The target is a DUF4252 domain-containing protein from a Bacteroidales bacterium.

Target sequence: MKKIVLLLLLTMFSFSAIGANKGNVDTTLARVSSKLNIESVKMDGSLFKMMMPLMGIDRKTRKAFKAMNIEEIIITDLKDESEEIISKVIGYITGALEADGYAKGPQQESASETEAEEIKADAFALVEEEIVRGLAIHTYFPKAGFLCIRCSMKVSELEEIVNALMPE

Starting binder sequence: SKRAKRLLKEVEEIFDNNDEEEIKEAIRKLFKEYYENDDDGDDDYSIDDFEEFSFKFMSNSSAREIYKMMKLLFDFFDAFFEN

The two are predicted to dock like this:
């Protein structure tokens, strides 16, 4: 089972929120990078689309990401950071997400089956007039990090994409 | 994936070359080779479109920036795309 499908599923629980991106996540990541020596990659959707075959992502998953109309992806890898630094970075980014109108999905403690089997993460979504504009995920297992996907797709389209990728 | 890990290693080895433009051209040719040998065959990505994109991307980035982006991207997604 691909853990990325579970991450996308978690973001669907955040669709009740409405907000507008004001760029606080970008500002915060720049600050974190300079003060804590944490690197992030920001890549536009066309670059990510061309990189997917080189990453060994299978055809089904590549089609799914293409259907999301991805505009931008931001990644921060925290696997080599101390628990103290990870906690600070998570706190800073979460504050920025909330300031940018992202809504948080269910708490990780209610997803213990997911934790035991595949992943441990907290997911966020930014929805504007039934259009998903952003998905954001703090990952804790199998790898500490942060993923943000900026996109433009209907909520119903994301639901269809995730359902098509599920094993059942 | 093993394929992605091999590509990243081969890119690392290219940095023994002498100058920036030679490094970039070697990386571009390596990407093209991997793209042409993609067993999943994706009709949405033509080789001509790939060449146009790779030319633009290589023109706007240093070789070191390309490598840093690849390493972070591949290492991060390796944990989430492995079975």
């Amino acid at each position: 089972m691909k853990k990325i499908v579970l991450l996308l599923l978690l973001t669907m629980f955040s669709f009740s929120a409405i907000g507008a991106n004001k760029g606080n996540v970008d500002t915060t990541l720049a600050r974190v990078s300079s003060k804590l020596n944490i690197e992030s990659v920001k890549m536009d959707g066309s670059l990510f689309k061309m990189m997917m075959p080189l990453m060994g992502i299978d055809r089904k998953t590549r089609k799914a990401f293409k259907a999301m109309n991805i505009e931008e992806i931001i990644i921060t890898d925290l696997k080599d950071e101390s628990e103290e630094i990870i906690s600070k970075v998570i706190g800073y980014i979460t504050g920025a997400l909330e300031a940018d109108g992202y809504a948080k999905g269910p708490q990780q403690e209610s997803a213990s089956e997911t934790e035991a089997e595949e992943i441990k993460a907290d997911a966020f979504a930014l929805v504007e007039e039934e259009i998903v504009r952003g998905l954001a995920i703090h990952t804790y297992f199998p790898k500490a990090g942060f993923l943000c996907i900026r996109c433009s797709m209907k909520v119903s389209e994301l639901e269809e994409i995730v359902n098509a990728l599920m094993p059942e | 994936s093993k394929r992605a890990k091999r590509l990243l290693k081969e890119v690392e080895e290219i940095f023994d070359n002498n100058d920036e433009e030679e490094i970039k051209e070697a990386i571009r040719k390596l990407f093209k080779e991997y793209y042409e040998n993609d067993d999943d065959g994706d009709d949405d990505y033509s080789i001509d479109d790939f060449e146009e994109f790779s030319f633009k991307f290589m023109s706007n980035s240093s070789a070191r920036e390309i490598y840093k982006m690849m390493k972070l991207l591949f290492d991060f997604f390796d944990a989430f795309f492995e079975n």

All structures and binding effects here are model predictions, and experiments might show something different.

## Step 1: binder positions 38 and 81

Loop residue Asp38, salt-bridged to target Arg62, was changed to Ser, and Phe81, which lay against target Ile4, Ile57, Thr61 and Phe65, to Tyr. In a word, the predicted effect was neutral, so the starting binder remained the working design. Ser38 made no steady contact, while Tyr81 hydrogen-bonded to target Asp58, perhaps offsetting the lost salt bridge.

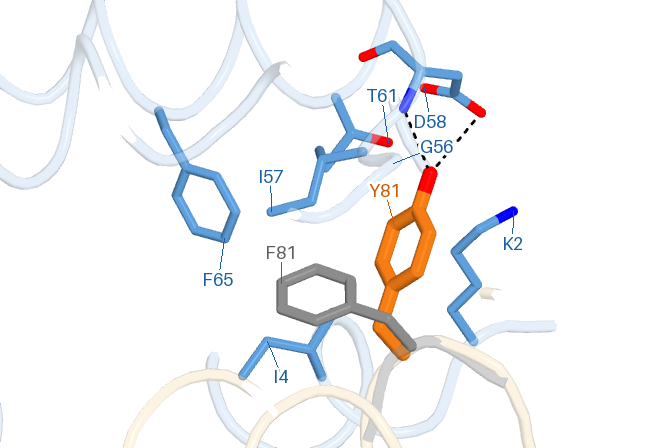
Phe81 to Tyr near target Ile57, Asp58 and Thr61, with the old side chain gray, the new one orange and target residues blue. In every panel, a dashed line is a polar contact in that particular model; the discussion ignores those that don't recur across predictions.

## Step 2: binder positions 43 and 44

In the same loop, Asp43 to Ala replaced a residue that grazed target Arg59, and Asp44 to Asn one salt-bridged to target Lys66. In the model, binding appeared no better or worse, and neither mutation was kept. Ala43 lost touch and Asn44 only brushed Lys66, suggesting that these charges contributed little.

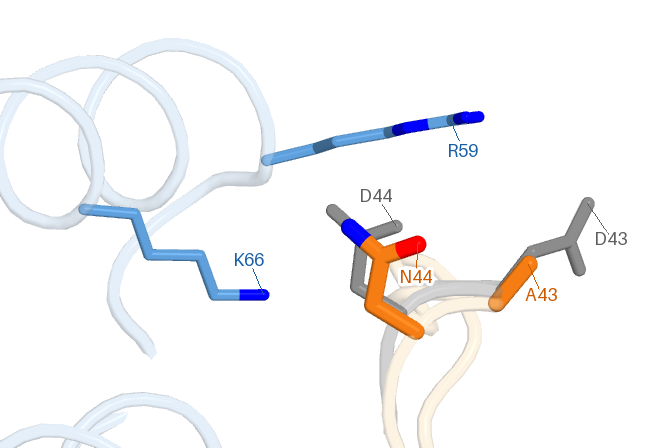
Asp43 to Ala and Asp44 to Asn, with target Arg59 and Lys66.

## Step 3: binder positions 44 and 53

Asp44, the partner of target Lys66, became Phe. On helix 3, Phe53, which rested on target Ser46, Leu47 and Met50, became Glu. The predicted complex was much tighter, and both mutations entered the working design.

Phe44 lay against target Lys49 and Lys66, whose long carbon chains can accommodate a ring. Glu53 kept the old packing and hydrogen-bonded to Ser46, despite sitting near the like charge of target Asp44. Either mutation could explain the gain.

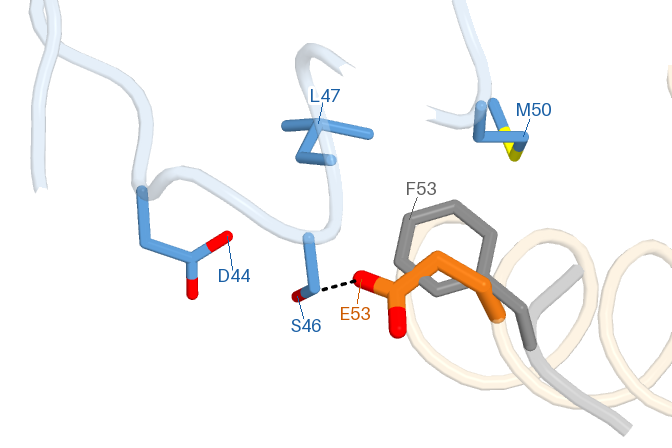
Phe53 to Glu, with target Asp44, Ser46, Leu47 and Met50.

## Step 4: binder positions 4 and 40

Ala4 to Met enlarged a helix 1 residue touching target Met55, and Asp40 to Glu lengthened a loop residue whose backbone hydrogen-bonded to target Arg59. The prediction, in a word, was better, and both were carried forward. Met4 still met Met55, while Glu40 kept the bond and also reached target Asp58. The longer side chains may have filled the interface more fully.

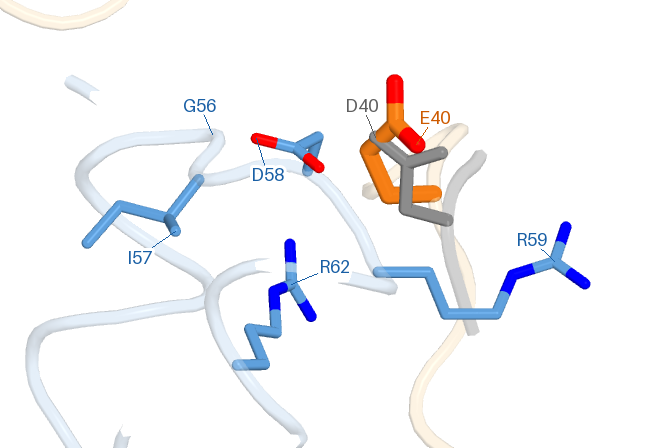
Asp40 to Glu, with target Asp58, Arg59 and Arg62.

## Step 5: binder positions 3 and 31

Arg3, which hydrogen-bonded to the backbone of target Pro53 and Leu54, became Trp. So did Phe31 on helix 2, which touched target Met50 and Leu54. The modelled binder appeared much worse at binding, and the pair was dropped. Trp31 added target Met51, but Trp3 lost both bonds, and binder Leu7 left Leu54. Two bulky rings may have unseated helix 1.

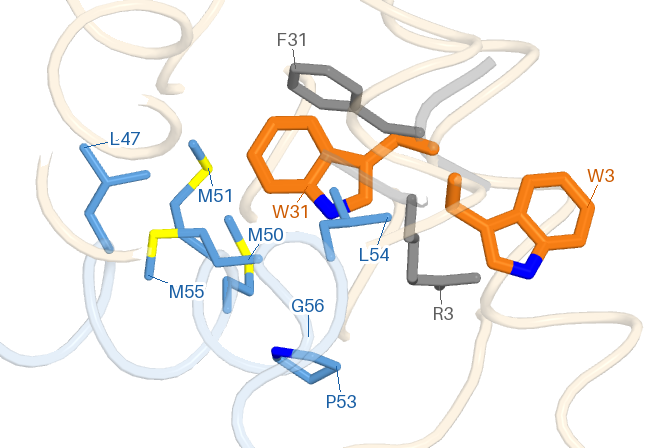
Arg3 to Trp and Phe31 to Trp, with target Met50, Met51, Pro53 and Leu54.

## Step 6: binder positions 69 and 83

Met69 on helix 4, in contact with target Val41, Met43 and Leu47, became Ile, and the terminal Asn83, without a steady partner, became Lys. The predicted complex was about as tight as with the working design, which stood. Ile69 retained only Val41, and Lys83 grazed target Met1. Methionine's full reach seemed dispensable.

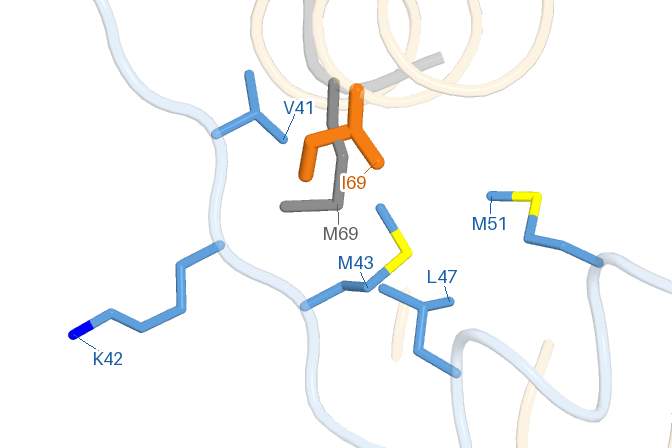
Met69 to Ile, with target Val41, Met43 and Leu47.

## Step 7: binder positions 35 and 45

Tyr35 to His altered a contact with target Pro53, and Tyr45 to Leu one with target Lys49 and Met50. Neutral best summed up the prediction, and neither was adopted. Both smaller residues kept those partners, so tyrosine itself was probably not required.

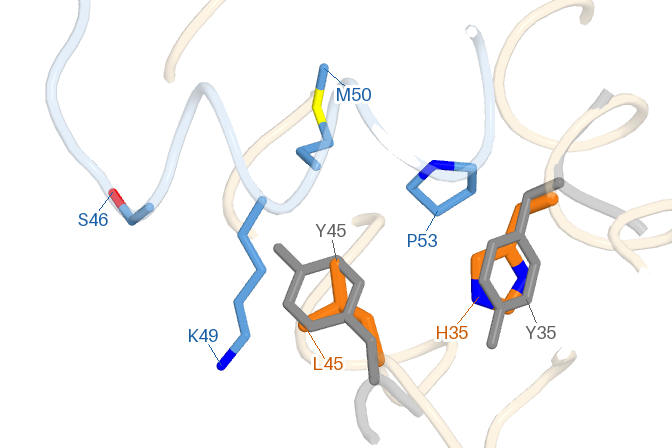
Tyr35 to His and Tyr45 to Leu, with target Lys49, Met50 and Pro53.

## Step 8: binder positions 3 and 76

Arg3, bonded to the backbone of target Pro53 and Leu54, again became Trp. Phe76 on helix 4, which covered target Ile4, Ile75, Gly145, Phe146 and Leu147, became Ala. In the model, binding appeared far weaker, and both were discarded. This time Trp3 kept the backbone bonds, whereas Ala76 reached only Ile75. Lost hydrophobic packing was a plausible cause, though Trp3 may have shared the blame.

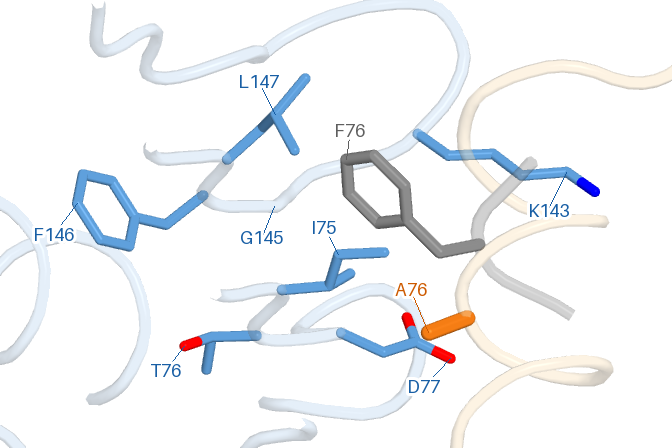
Phe76 to Ala, with target Ile75, Gly145, Phe146 and Leu147.

## Step 9: binder positions 72 and 77

On helix 4, Leu72 to Thr shortened a residue touching target Glu39, Ser40, Val41 and Ile75. Phe77 to Tyr added a hydroxyl to a ring touching target Met1, Met55, Ile75 and Leu147. The complex was predicted to be tighter, and both joined the working design.

Thr72 kept Val41 and Ile75, while Tyr77 lay against Met55, Ile57 and Phe65 of the target. Binder Asp42 also gained a salt bridge to target Lys66. The ring may have found a better seat, but neither mutation was tested alone.

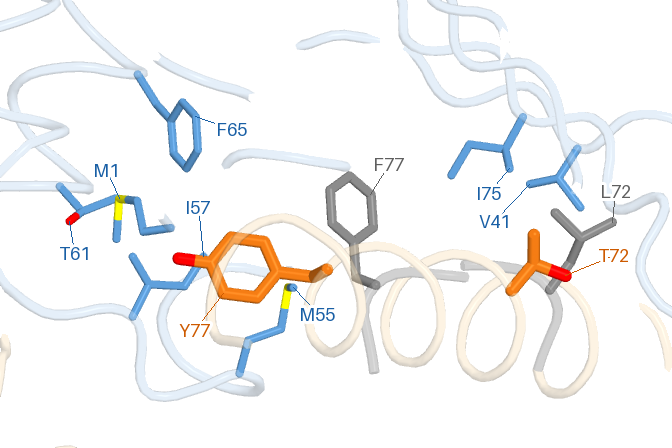
Leu72 to Thr and Phe77 to Tyr, with target Val41, Met55, Ile57, Phe65 and Ile75.

## Step 10: binder positions 31 and 40

Phe31, against target Met50 and Leu54, became Tyr, and Glu40, touching target Asp58 and bonded to the Arg59 backbone, reverted to Asp. The predicted verdict was far worse, leaving the working design unchanged. Tyr31 had no steady contact, and Asp40 merely rested on Arg59. A hydroxyl may have suited that greasy patch poorly, and the reversion may have added to the loss.

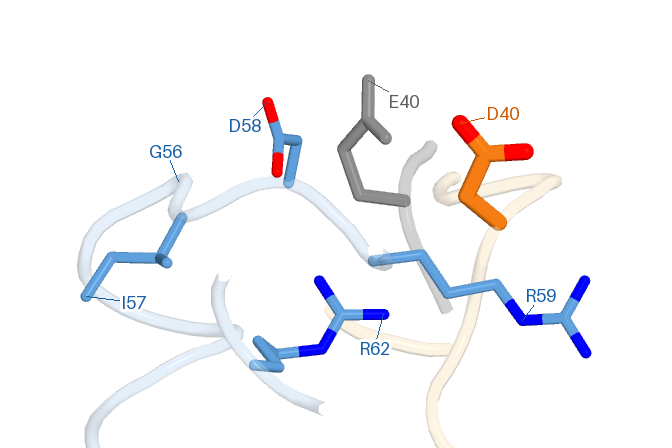
Glu40 to Asp, with target Asp58, Arg59 and Arg62.

## Step 11: binder positions 3 and 76

Arg3, with its bonds to target Pro53 and Leu54, and Phe76, now against target Ile75, Asp77, Lys143 and Gly145, both became Asn. The model left this binder much worse at binding, and it was set aside. Asn3 only skimmed Leu54, while Asn76 touched Ile75 and hydrogen-bonded to Lys143. That bond apparently could not replace the arginine's reach and the ring's surface.

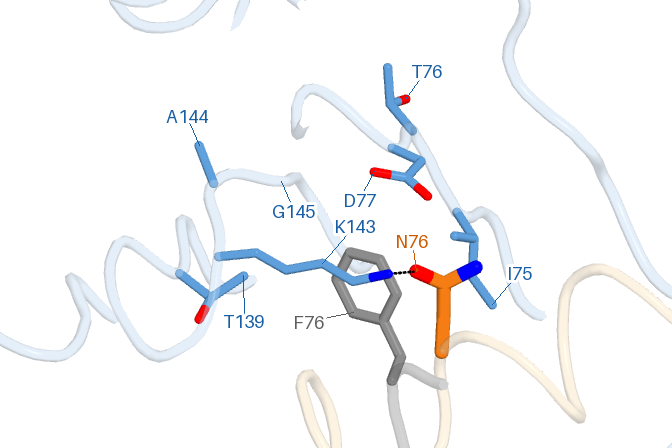
Phe76 to Asn, with target Ile75, Asp77, Lys143 and Gly145.

## Step 12: binder positions 3 and 53

Arg3 to Ile replaced the hydrogen-bond donor to target Pro53 and Leu54. Glu53 to Asn shortened a residue bonded to target Ser46 and lying along Leu47 and Met50. The predicted complex was far looser, and neither was kept. Ile3 barely reached Leu54, and Asn53 barely reached Met50. Both side chains were probably too short, and isoleucine's cannot hydrogen-bond.

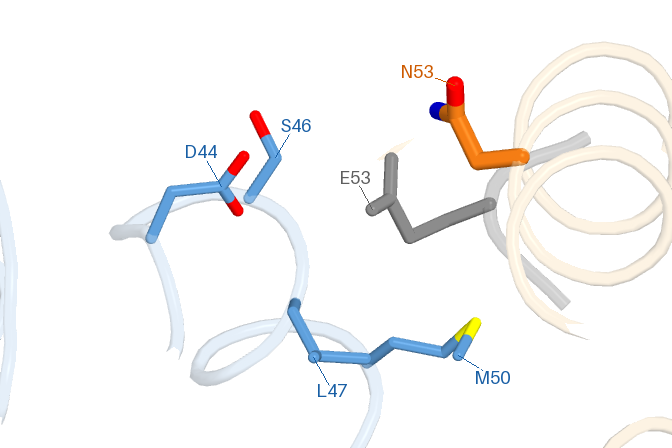
Glu53 to Asn, with target Ser46, Leu47 and Met50.

## Step 13: binder positions 38 and 74

Asp38, which touched target Pro53 and paired with Arg62, became Pro, and Phe74 on helix 4, against target Met55, became Leu. Much worse summed up the prediction, and the pair was rejected. Pro38 lost contact, Leu74 only grazed Met55, and binder Arg3 lost its bonds. Since Ser38 had been tolerated earlier, proline's rigidity or the missing ring was a likelier cause than the lost charge.

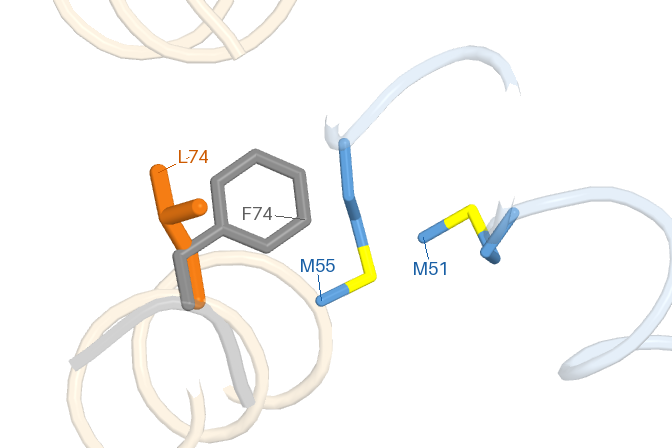
Phe74 to Leu, with target Met51 and Met55.

## Step 14: binder positions 53 and 77

Glu53, spanning target Ser46, Leu47 and Met50, became Asp, and Tyr77, against target Met55, Ile57 and Phe65, became Val. Modelled binding was far poorer, so the working design stayed. Asp53 gained a salt bridge to target Lys49 but retained only Ser46 of its old partners, without the hydrogen bond. Val77 kept only Met55. Lost packing apparently outweighed the new charge pair.

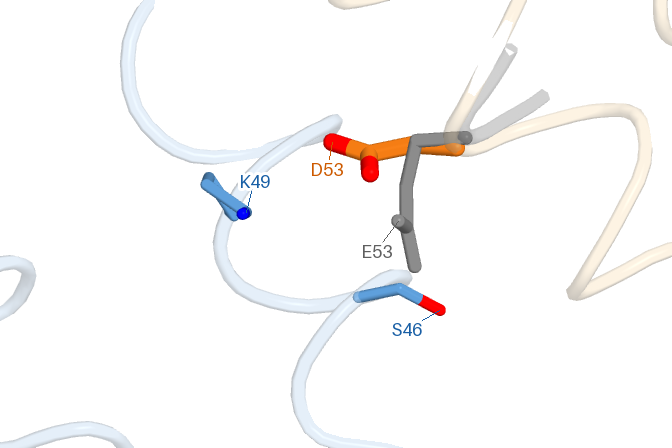
Glu53 to Asp near target Ser46 and Lys49, with the old binder laid onto the new pose.

## Step 15: binder positions 68 and 80

On helix 4, Lys68, touching target Val41, became Arg, and Phe80, spread over target Ile4, Ile119, Thr139 and Phe141 to Lys143, became Leu. The complex was predicted to be about as tight, and neither was retained. Arg68 skimmed Val41 and its neighbours, while Leu80 held only Thr139. The contacts did not explain why this cost so little.

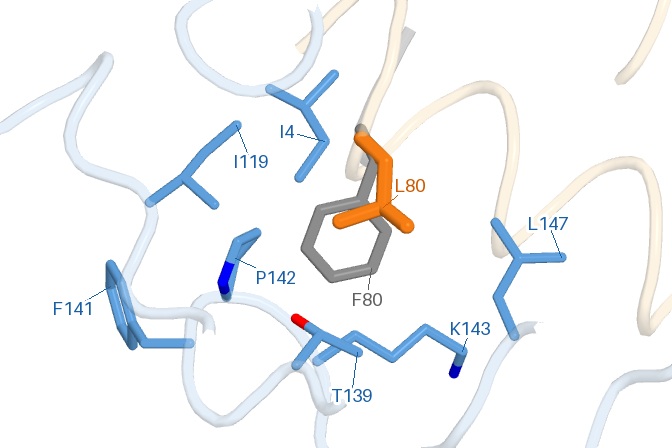
Phe80 to Leu, with target Ile4, Ile119, Thr139 and Phe141.

## Step 16: binder positions 50 and 77

Phe50 on helix 3, against target Met50 and Leu54, became Leu, and Tyr77, against target Met55, Ile57 and Phe65, reverted to Phe. The prediction came out far worse, and both were dropped. Leu50 touched only target Lys49, and Phe77 returned to its earlier partners. Uncovering Met50 and Leu54 and giving up the tyrosine's seat could each have mattered.

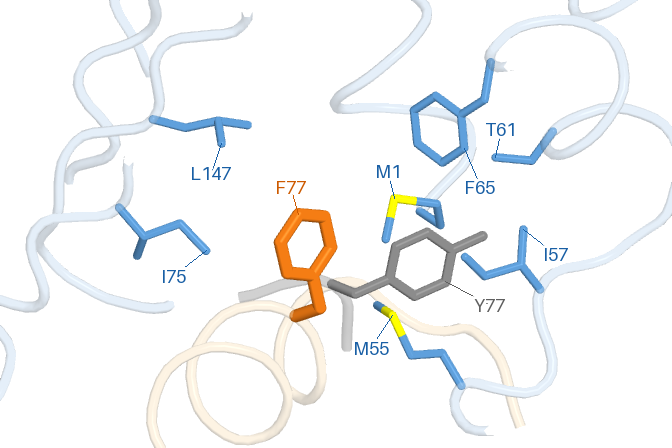
Tyr77 to Phe, with target Met55, Ile57, Phe65, Ile75 and Leu147.

## Step 17: binder positions 1 and 45

Ser1, which grazed target Met55, became Asp, and Tyr45, against target Lys49, Met50 and Pro53, became Leu. In the model, binding appeared essentially unchanged, and neither was adopted. Asp1 made no steady contact and Leu45 kept only Lys49, again suggesting that position 45 was forgiving.

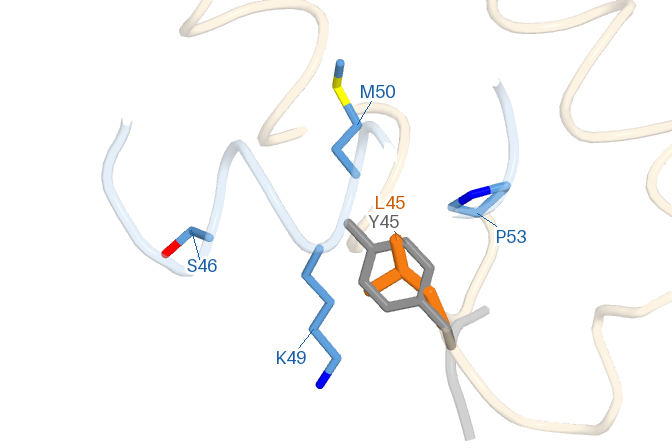
Tyr45 to Leu, with target Lys49, Met50 and Pro53.

## What the predictions favor

The best design came from step 9 and carried Ala4 to Met, Asp40 to Glu, Asp44 to Phe, Phe53 to Glu, Leu72 to Thr and Phe77 to Tyr. It was predicted to bind far better than the starting binder, with a confidently modelled interface.

Final binder sequence: SKRMKRLLKEVEEIFDNNDEEEIKEAIRKLFKEYYENDDEGDDFYSIDDFEEESFKFMSNSSAREIYKMMKTLFDFYDAFFEN

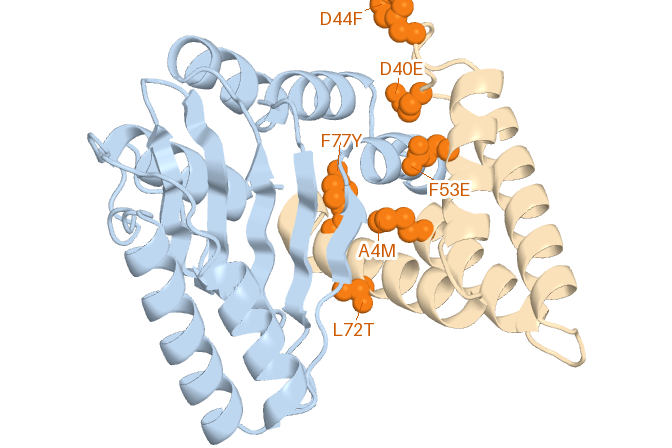
The final complex, with the target pale blue, the binder pale orange and side chains that differ from the start as orange spheres.

Because mutations came in pairs, preferences at single positions remained inferences. The predictions favored hydrophobic cover for the target's methionine-rich helical surface: binder Phe31 and Phe50 on Met50 and Leu54, and Met4, Phe74 and Tyr77 on Met55, with the tyrosine extending to Ile57 and Phe65. Binder Phe57 and Leu73, never varied, also covered this surface, while Phe76 supplied a ring beside target Ile75.

Among polar residues, the predictions favored long side chains: binder Arg3 reaching the backbone of target Pro53 and Leu54, Glu40 beside target Asp58 and Arg59, and Glu53 bonding to target Ser46. Binder positions 1, 35, 43, 45, 68, 69, 80, 81 and 83 tolerated the substitutions tried, and individual loop salt bridges seemed expendable. The predictions disfavored pairs that replaced Arg3 or Phe31, shortened Glu53, put proline at 38, or removed the rings at 50, 74, 76 or 77.